The target is the DUF4358 domain-containing protein from Holdemania, and the binder is a nanobody; residues are numbered sequentially along each chain shown.

Target sequence: MWRIGKIMKKWSVLIAAALMMTGCQSPAADNRSRSVAEVMNQLSQKADPEQTLVDVEADQIDAFYFFEQGEVLEQQLKMASDTRADQIAVFEVAHPDQARKVIESSLEAMQQQNANYFPEEAAKLKQACIMNKGAIFAVVVGEAADAVCSAGLE

Starting nanobody, the first template: QVQLVESGGGLVQAGGSLRLSCTASGYKGILIIYAWYRQAPGKERELVAAIGLLGGANYADSVKGRFTISRDNTKNTVSLQMDSLKPEDTAVYYCNADGYDRGTGENLNFWGQGTQVTVSS

The predicted pose of the binder on its target:
Amino acid sequence: MWRIGKIMKKWSVLIAAALMMTGCQSPAADNRSRSVAEVMNQLSQKADPEQTLVDVEADQIDAFYFFEQGEVLEQQLKMASDTRADQIAVFEVAHPDQARKVIESSLEAMQQQNANYFPEEAAKLKQACIMNKGAIFAVVVGEAADAVCSAGLE
Amino acid sequence: QVQLVESGGGLVQAGGSLRLSCTASGYKGILIIYAWYRQAPGKERELVAAIGLLGGANYADSVKGRFTISRDNTKNTVSLQMDSLKPEDTAVYYCNADGYDRGTGENLNFWGQGTQVTVSS
């Protein structure tokens, strides 16, 4: 069993200042859509408050999510470094009407790959939350997935 | 054509150590899960250890604490360090790997030919 040391930092403060405390931002950039990084930060605070997930290098994300070349404009993936299937993925996609099927197929492959080795984790992957707002898609796997799905992307 | 080639098997006395290695070739990309299985004469093949892309590992109870699985993604290699070997560890050890075909989305599973490990008392 991997041992995660006691986390000294507490998650008592969200990035509340980023949204509510500034009355002046660049007028065009902040009022429309959120970037992949902004969505990842928001979801990480909700779904991974203990900061147990690690960034997956850009060239390794393709091992998990089967987007064709050119279909993803920006992406970030955080996964557990132990045996947990817990993860947060965020994609900006070129073709929103096709992206959900790619994500579903990718999650199904992860389920099948985990089923013989980590069956509880395969079960988590079946409960994945897939959300989008416009061209931004997000995936949450883990205990918080149902709650995040009920809230949706902002 | 994807091939998994095992090495490092042999004869060792009880209490000894062996290191198995398996190298994958012919696969486009990085394999998601590597595993070691073993099959003793007259028994069913059993999972010994598995390791995911980011290094998370799982072990059969019978080998936990004695065996260590590791992978080197730059060399497409998985290894099994086997310490404190017992006669009941005698078996053919098989390398296994899971991936998928990005073109079709099809799940792929690959097996090596196996390497004999014999632990004498």
């Amino acid at each position: 069993m991997w041992r995660i040391g006691k986390i000294m930092k507490k998650w008592s403060v969200l990035i509340a200042a980023a949204l509510m405390m500034t009355g002046c931002q660049s007028p065009a950039a902040d009022n429309r859509s959120r970037s992949v990084a902004e969505v990842m930060n928001q979801l990480s605070q909700k779904a991974d408050p203990e900061q147990t997930l690690v960034d997956v290098e850009a060239d390794q994300i393709d091992a998990f999510y089967f987007f064709e070349q050119g279909e993803v404009l920006e992406q970030q993936l955080k996964m557990a470094s132990d045996t947990r299937a817990d993860q947060i993925a965020v994609f900006e996609v070129a073709h929103p009407d096709q992206a959900r099927k790619v994500i579903e197929s990718s999650l199904e492959a992860m389920q099948q790959q985990n089923a013989n080795y980590f069956p509880e984790e395969a079960a988590k992957l079946k409960q994945a939350c897939i959300m989008n707002k416009g061209a931004i898609f997000a995936v949450v796997v883990g205990e918080a997935a149902d709650a995040v799905c009920s809230a949706g992307l902002e | 054509q994807v091939q998994l080639v095992e090495s490092g098997g042999g004869l060792v006395q009880a209490g000894g150590s062996l290191r198995l290695s398996c190298t994958a070739s012919g696969y486009k990309g990085i394999l998601i899960i590597y595993a070691w299985y073993r099959q003793a004469p007259g028994k069913e093949r059993e999972l010994v250890a598995a390791i995911g892309l980011l290094g998370g590992a799982n072990y059969a109870d019978s080998v936990k604490g004695r065996f260590t699985i590791s992978r080197d993604n730059t060399k497409n290699t998985v290894s099994l360090q086997m310490d404190s070997l017992k006669p009941e560890d005698t078996a053919v050890y098989y390398c296994n790997a899971d991936g998928y075909d990005r073109g079709t989305g099809e799940n792929l599973n690959f097996w090596g030919q196996g390497t004999q490990v014999t632990v004498s008392s």

The structures and binding outcomes described here were all computed from modelled complexes of target and binder, not measured.

A note on L54F: this mutation in CDR2 was predicted to weaken affinity for the target greatly. Leu54 of the template packed on the target's Met79, one nonpolar side chain against another. Phe54 had no reliably modelled position, so its contacts cannot be read. The larger aromatic ring may simply have fitted less well than leucine. The template kept Leu54.

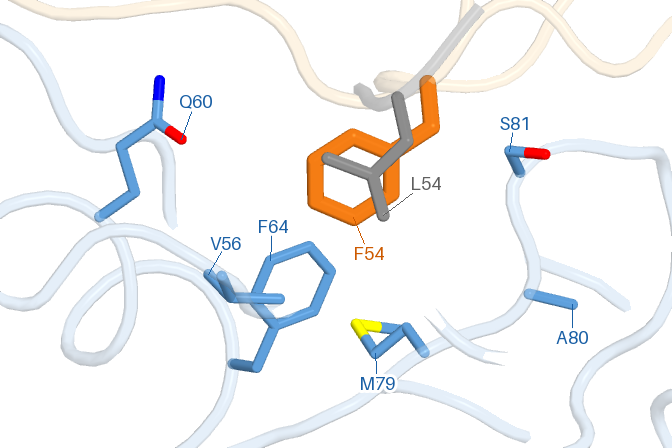
Close-up of L54F, with the old side chain in gray, the new one in orange and target residues, including Phe64, Met79 and Ser81, in blue. In every panel, a dashed line is a polar contact in that particular model; a bond that most other predictions lack is treated as absent in the text.

With the template as the baseline, G56Y/A57P lowered predicted affinity for the target. These neighbors sit in CDR2. Gly56 formed a backbone-to-backbone hydrogen bond with the target's Ser81, while Ala57 made only marginal contact with Thr83. The mutant's placement was too uncertain to show what replaced them. Tyrosine adds a bulky side chain where glycine has none, which may have crowded the backbone pairing, but the effect of proline cannot be separated from it. The template was unchanged.

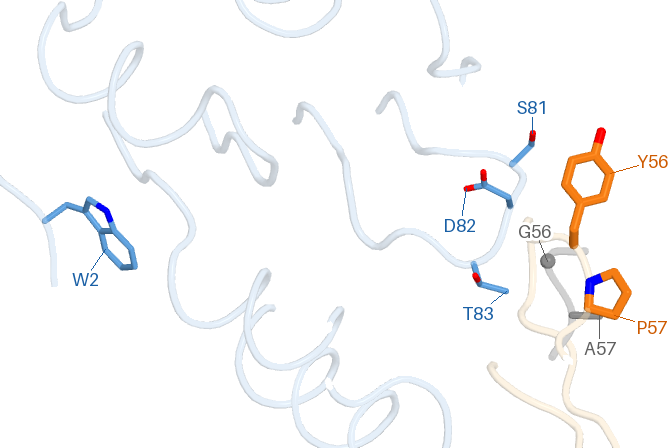
Close-up of G56Y/A57P, with the target's Ser81, Asp82 and Thr83 among the residues drawn.

Under I30T/I32T, the interface with the target was predicted to become far stronger. Both residues lie in CDR1. Ile30 had no steady contact with the target, and Ile32 packed on the target's Ala63 and Gln113. In the mutant, Thr30 packed on Ala63, while Thr32 kept its contact with Ala63 and formed a hydrogen bond to Gln113. The binder's Arg102 also gained a hydrogen bond to the backbone of the target's Tyr65. Threonine's hydroxyl probably suited polar Gln113 better than a pure hydrocarbon did, though the two mutations were not tested apart. Both entered the template.

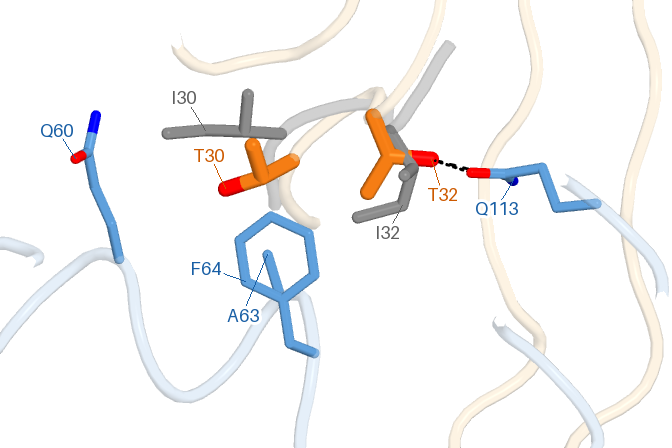
Close-up of I30T/I32T beside the target's Gln60, Ala63, Phe64 and Gln113.

With L53P, predicted binding weakened greatly. Leu53, in CDR2, packed on the target's Gln60 and Phe64; Pro53 kept only Phe64. Elsewhere in the binder, Thr30 lost its packing on Ala63, and Asp98 lost both its packing on Tyr117 and its hydrogen bond to it. Asn107 gained packing on Ala109, evidently too little to compensate. Proline is smaller and more rigid than leucine, and so may have covered the target's nonpolar surface less well. Leu53 stayed in the template.

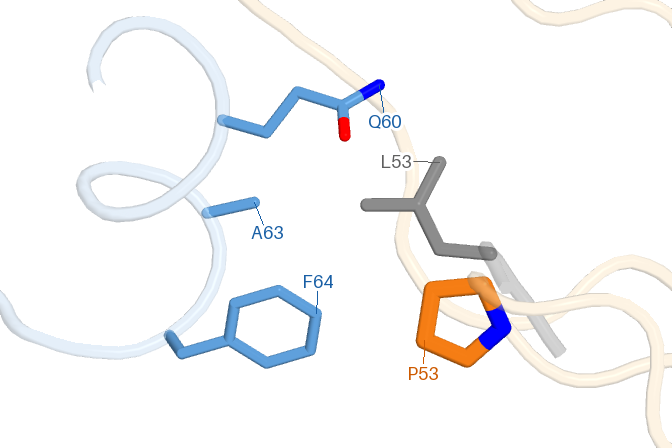
Close-up of L53P with the target's Gln60, Ala63 and Phe64.

A note on T30G/Y100F: the pair was predicted to weaken affinity for the target greatly. In CDR1, Thr30 had packed on the target's Ala63, and Gly30 made no steady contact. In CDR3, Tyr100 had packed on Phe66, Ala109 and Gln113, with hydrogen bonds to Gln113 and to the backbone of Ala109. Phe100 retained only the packing on Phe66 and Ala109. Phenylalanine lacks tyrosine's hydroxyl, so the lost hydrogen bonds may have contributed, but the share of each mutation is unknown. Neither was carried forward.

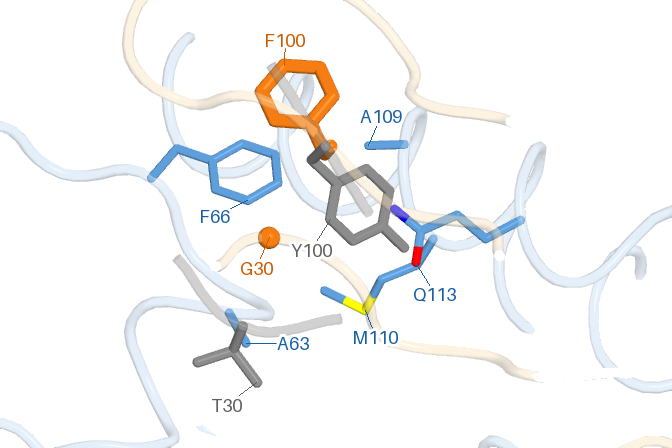
Close-up of T30G/Y100F, with the target's Ala63, Phe66, Ala109 and Gln113 among the residues drawn.

With the template as the baseline, I33Y/A50M/R102I/G105N lowered predicted affinity for the target sharply. In CDR1, Tyr33 kept Ile33's packing on the target's Gln113 but lost Tyr117. In CDR2, Met50 held Ala50's contact with Tyr117 and added Phe118. The greatest change was in CDR3, where Arg102 had packed on Asp62 and Phe66 and made hydrogen bonds to the backbones of Asp62, Tyr65 and Phe67; Ile102 only packed on Phe66. Gly105 had been marginal, and Asn105 made no steady contact. Losing arginine's charge and hydrogen bonds beside acidic Asp62 is a plausible contributor, though four mutations changed together. The template stood.

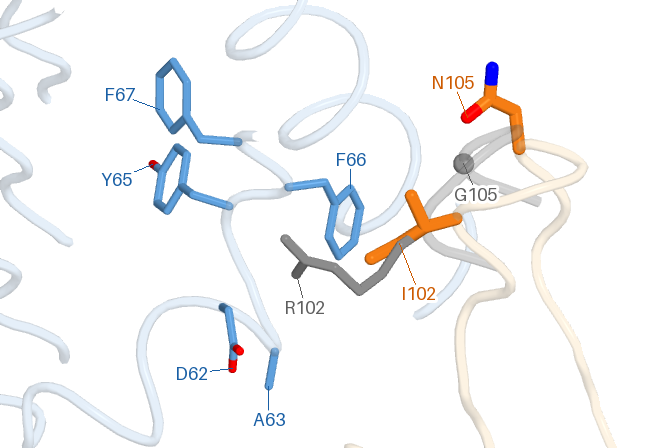
Close-up of R102I/G105N near the target's Asp62, Tyr65, Phe66 and Phe67.

Under L54D/D98Y/Y100R/G105N, the interface with the target was predicted to become much weaker. Leu54 in CDR2 had packed on the target's Met79. In CDR3, Asp98 had packed on Gln113 and Tyr117 and formed a hydrogen bond to Tyr117, Tyr100 had its packing and hydrogen bonds around Ala109 and Gln113, and Gly105 was peripheral. The mutant's own contacts could not be assigned with confidence. A charged aspartate would be a poor partner for nonpolar Met79, but that is only one possible cause among four mutations. All four were dropped.

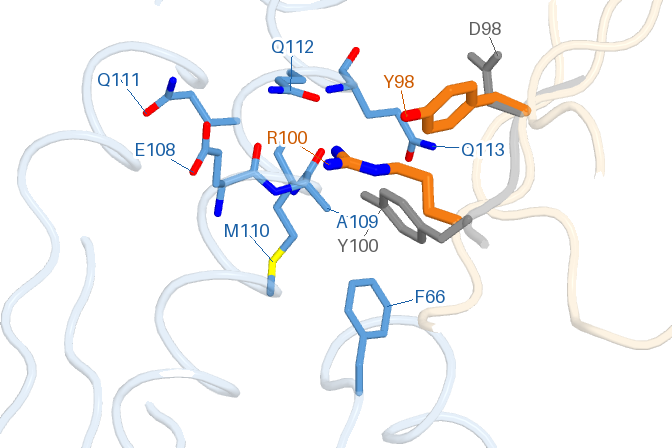
Close-up of D98Y/Y100R, with the mutant laid onto the earlier design's pose and the target's Phe66, Ala109 and Gln113 among the residues drawn.

With L54W/N58V, predicted binding weakened greatly. Both positions are in CDR2. Trp54 kept Leu54's packing on the target's Met79 and added Phe64 and Asn114. Val58 still packed on Phe118, as Asn58 had, but lost the hydrogen bond to the backbone of Tyr117. Thr32 gained packing on Gln113 and Tyr37 a hydrogen bond to Tyr117, whereas Thr30 lost Ala63, Ile33 lost Gln113, and Gly56 lost its backbone bond with Ser81. Tryptophan's bulk may have disturbed the surrounding contacts. The template kept Leu54 and Asn58.

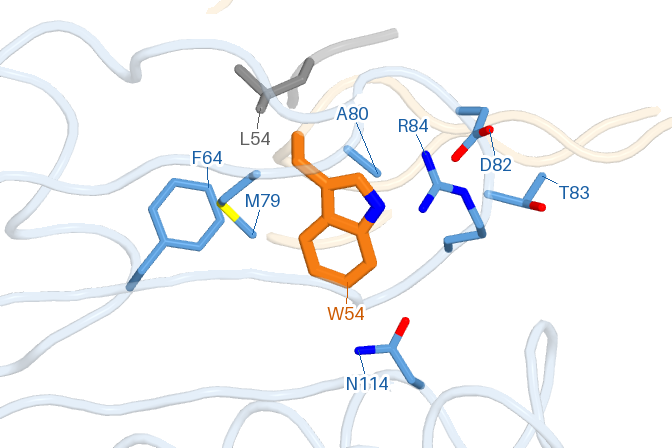
Close-up of L54W, with the target's Phe64, Met79 and Asn114 among the residues drawn.

A note on I33V/G56K/Y100S/G105L: the combination was predicted to weaken affinity for the target greatly. The template's Ile33 in CDR1 packed on the target's Gln113 and Tyr117, Gly56 in CDR2 paired with the backbone of Ser81, and Tyr100 in CDR3 packed on Phe66, Ala109 and Gln113 while holding its two hydrogen bonds. Gly105, also in CDR3, contributed little. No dependable placement emerged for the mutant. Serine is too small to replace tyrosine's broad aromatic packing, which may explain part of the loss. None of the four was kept.

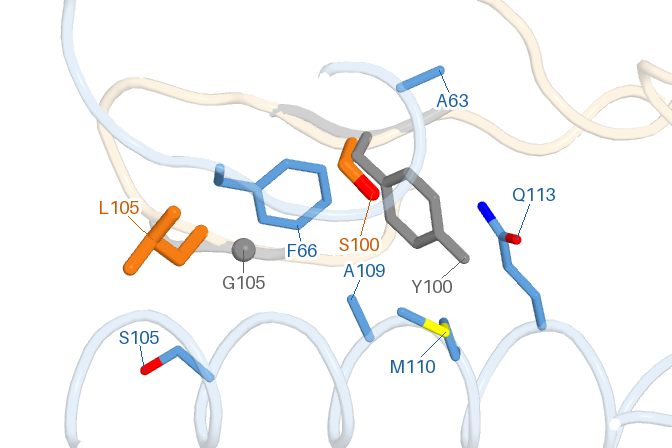
Close-up of Y100S/G105L, with the target's Ala63, Phe66, Ala109 and Gln113 among the residues drawn.

With the template as the baseline, I33Y/L54F lowered predicted affinity for the target sharply. The direct contacts looked richer: Tyr33 in CDR1 kept Gln113 and Tyr117 of the target, adding packing on Phe118 and a hydrogen bond to Asn114, while Phe54 in CDR2 packed on Val56, Phe64, Met79 and Ser81. Yet Gly56 lost its backbone bond with Ser81, Asp98 its packing on Tyr117, and Tyr100 its hydrogen bond to the backbone of Ala109. The contacts do not fully explain so large a drop; the bigger side chains may have cost more in fit than they returned. Ile33 and Leu54 remained.

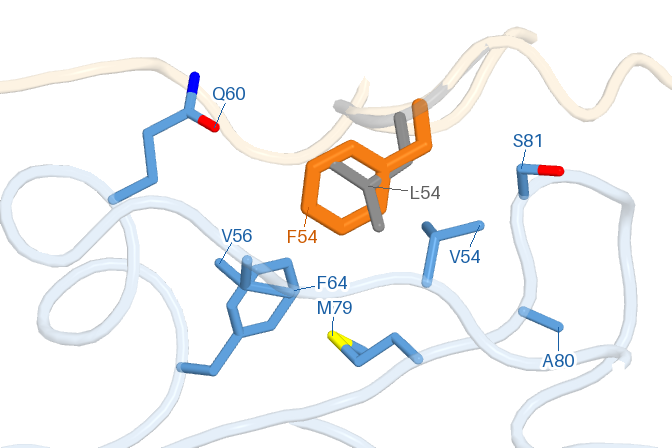
Close-up of L54F from the I33Y/L54F mutant, with the target's Val56, Phe64, Met79 and Ser81 among the residues drawn.

Under G52K, the interface with the target was predicted to become stronger. Gly52, in CDR2, had no steady contact with the target. Lys52 packed on Thr83 and Phe118 and formed hydrogen bonds to Asn114 and to the backbones of Thr83 and Arg84. Elsewhere, Tyr37 gained a hydrogen bond to Tyr117, Tyr100 packing on Ala63, and Asn107 a hydrogen bond to the backbone of Ala109. Thr30 lost Ala63, Asp98 lost Tyr117, and Tyr100 lost its bond to the backbone of Ala109. The long, polar-tipped lysine probably helped by reaching partners that glycine could not. Lys52 joined the template.

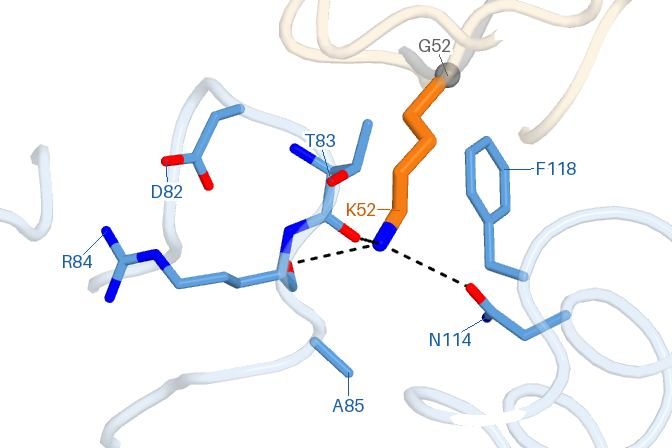
Close-up of G52K with the target's Thr83, Arg84, Asn114 and Phe118 among the residues drawn.

With N58D, predicted binding held steady. In CDR2, Asn58 had made a hydrogen bond to the backbone of the target's Tyr117 and packed on Phe118; Asp58 only skirted Thr83 and Phe118. Thr32 also lost packing on Phe64, and Tyr37 its hydrogen bond to Tyr117. The thinner contacts do not explain the unchanged outcome, though Asn58's interactions may have been worth little. The template retained Asn58.

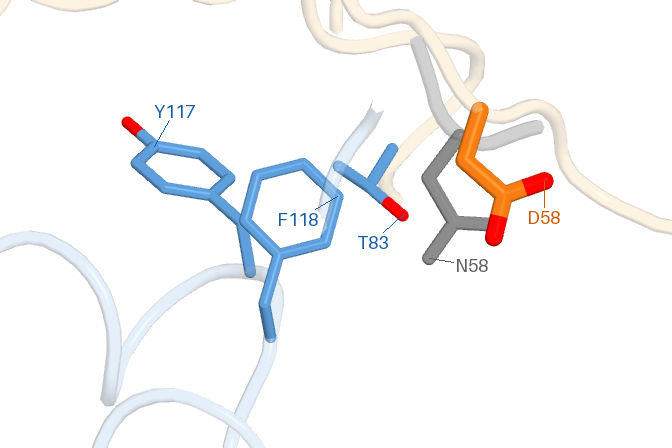
Close-up of N58D with the target's Thr83, Tyr117 and Phe118.

A note on K52W/A57L/D98I/R102V: the mutant was predicted to weaken affinity for the target greatly. In CDR2, Trp52 packed on the target's Phe64, Asn114 and Phe118 but lost lysine's hydrogen bonds, while Leu57, like Ala57, was marginal. In CDR3, Ile98 kept Asp98's packing on Gln113. Val102, however, made no steady contact, whereas Arg102 had formed a salt bridge with Asp62 and hydrogen bonds to the backbones of Asp62 and Phe67. Uncharged valine cannot replace that salt bridge, a likely but unisolated part of the loss. The template was left alone.

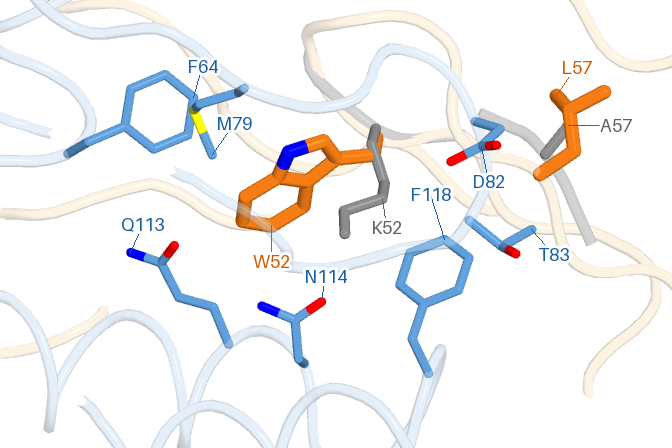
Close-up of K52W/A57L, with the target's Phe64, Thr83, Asn114 and Phe118 among the residues drawn.

With the template as the baseline, I33F/L54N lowered predicted affinity for the target. Phe33 in CDR1 kept Ile33's packing on the target's Gln113 and Tyr117 and added Asn114 and Phe118. In CDR2, Leu54 had packed on Met79 and Ser81; Asn54 instead made a hydrogen bond to the backbone of Ala80. Thr32 lost Phe64, and Tyr37 its hydrogen bond to Tyr117. Polar asparagine may be a poor substitute for leucine beside Met79, but Phe33 could also have contributed. Neither mutation was adopted.

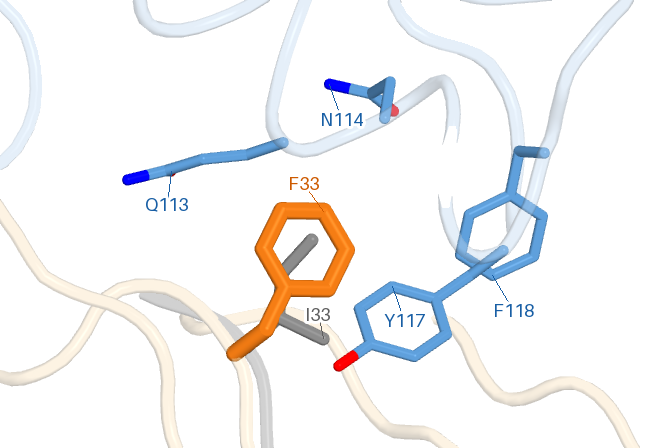
Close-up of I33F with the target's Gln113, Asn114, Tyr117 and Phe118.

Under A50I/Y100Q, the interface with the target was predicted to become neither stronger nor weaker. Ile50 in CDR2 kept Ala50's packing on Tyr117 and added Phe118. In CDR3, Gln100 kept Tyr100's packing on Phe66 but lost Ala63. Ile33 and Ala35 no longer packed on Tyr117, and Lys52 lost its hydrogen bond to the backbone of Arg84. The extra reach of isoleucine may have offset losses elsewhere, so neither mutation can be called neutral by itself. The template kept Ala50 and Tyr100.

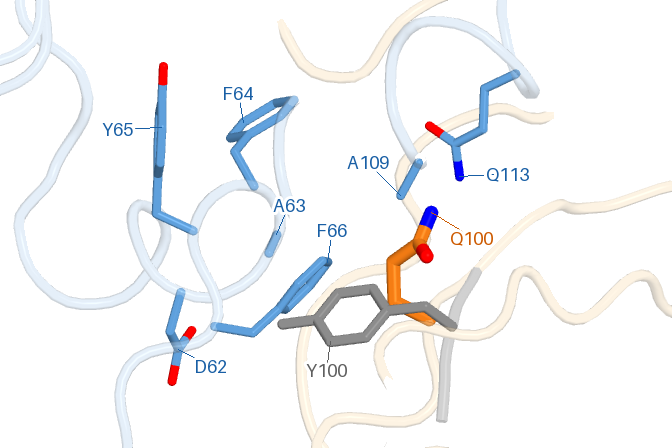
Close-up of Y100Q, with the target's Ala63, Phe66, Ala109 and Gln113 among the residues drawn.

With E106R, predicted binding held steady. Neither Glu106 nor Arg106, in CDR3, had a steady contact with the target, which probably explains why reversing the charge mattered so little. Nearby contacts shifted both ways: Arg102 gained a hydrogen bond to the backbone of Phe66 and Asn107 packing on Gln113, while Asp98 lost Gln113, Tyr100 lost Ala63, and Arg102 lost its packing on Asp62. Glu106 stayed.

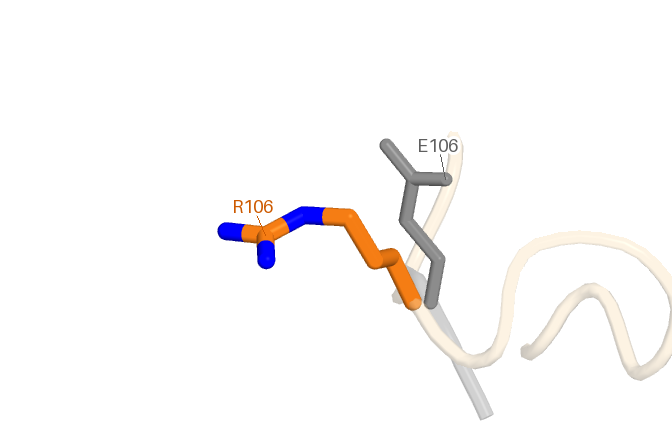
Close-up of E106R, where no target residue lies close enough to be drawn.

A note on Y34M/N58D/D98A/T104L: together these were predicted to improve affinity for the target. Residue 34 in CDR1 and residue 104 in CDR3 had no steady target contact before or after. Asp58 in CDR2 again gave up Asn58's hydrogen bond to the backbone of Tyr117. In CDR3, Ala98 packed on Tyr117, where Asp98 had packed on Gln113. Thr30 gained Ala63, and Ile33 and Ala50 gained Phe118; Thr32 lost Ala63, Tyr37 its hydrogen bond to Tyr117, and Lys52 its bond to the backbone of Arg84. Small, nonpolar alanine may sit more easily against Tyr117's ring. N58D alone had made no difference on this same template, so the gain probably needed at least one of the other three. All four were carried forward.

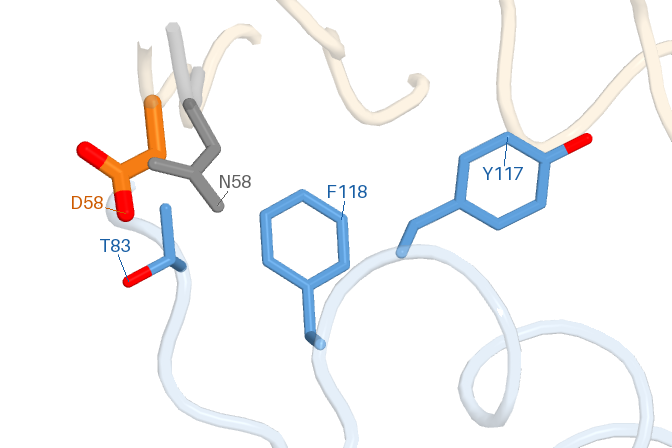
Close-up of N58D from the Y34M/N58D/D98A/T104L mutant, with the target's Thr83, Tyr117 and Phe118.

With the template as the baseline, L53K/G56N/D58M/N107I lowered predicted affinity for the target sharply. In CDR2, Leu53 had packed on the target's Phe64, Gly56 had paired with the backbone of Ser81, and Asp58 had been marginal. In CDR3, Asn107 had packed on Ala109 and Gln113, with hydrogen bonds to Gln112, Gln113 and the backbone of Ala109. The mutant's contacts could not be modelled with confidence. Isoleucine's side chain cannot form hydrogen bonds, so N107I may have been costly, but no single mutation can be blamed. The template was retained.

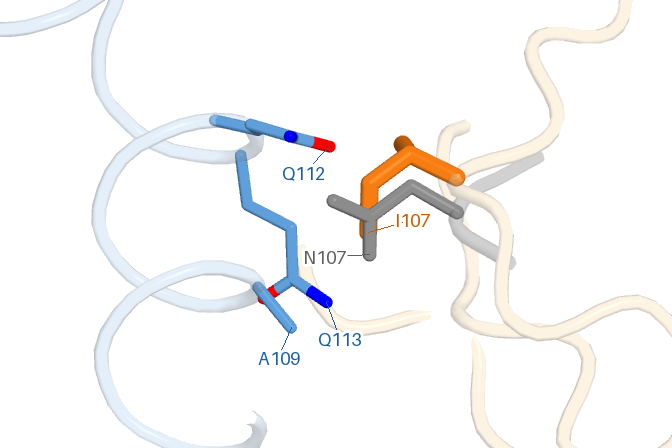
Close-up of N107I with the target's Ala109, Gln112 and Gln113.

The best design overall was therefore the template carrying I30T, I32T, Y34M, G52K, N58D, D98A and T104L, with predicted binding far stronger than that of the starting nanobody.

Best design: QVQLVESGGGLVQAGGSLRLSCTASGYKGTLTIMAWYRQAPGKERELVAAIKLLGGADYADSVKGRFTISRDNTKNTVSLQMDSLKPEDTAVYYCNAAGYDRGLGENLNFWGQGTQVTVSS

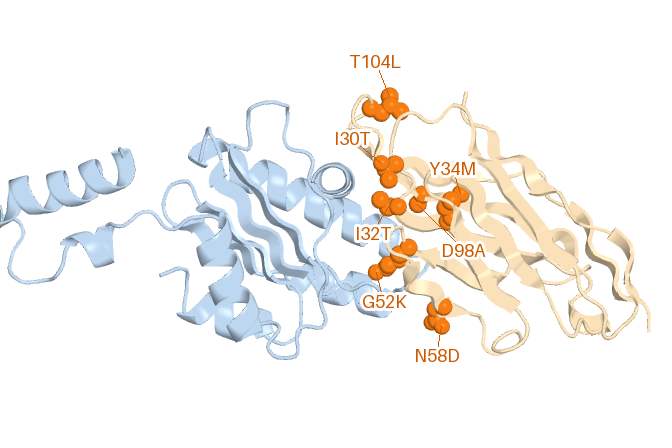
The whole complex, with the target in pale blue, the binder in pale orange and the side chains that differ from the starting design as orange spheres.

For this target, the predictions favor a binder that joins nonpolar packing to well-placed polar contacts. In CDR2, position 53 favors leucine against Phe64, and position 54 favors leucine against Met79: phenylalanine failed there alone, and larger or polar replacements fared poorly in combinations. Lysine at 52 is supported by a mutation tested alone, reaching Thr83, Asn114 and Phe118. Glycine at 56, with its backbone bond to Ser81, is best left in place, although its replacements were never isolated.

In CDR1, threonines at 30 and 32 are favored as a pair beside Ala63, Phe64 and Gln113, and isoleucine at 33 outlasted every combination that replaced it. In CDR3, arginine at 102 suits acidic Asp62 and the neighboring backbone, and asparagine at 107 suits the Ala109 to Gln113 stretch; both lessons rest on combined mutations. Tyrosine at 100 is a reasonable choice, but glutamine was tolerated alongside A50I. Alanine at 98 is promising against Tyr117, though unproven alone. Positions 58 and 106 tolerated the single changes tried. The main things to avoid are oversized aromatics at 54, proline at 53 and the loss of arginine's charge at 102. More contacts did not reliably mean stronger predicted binding.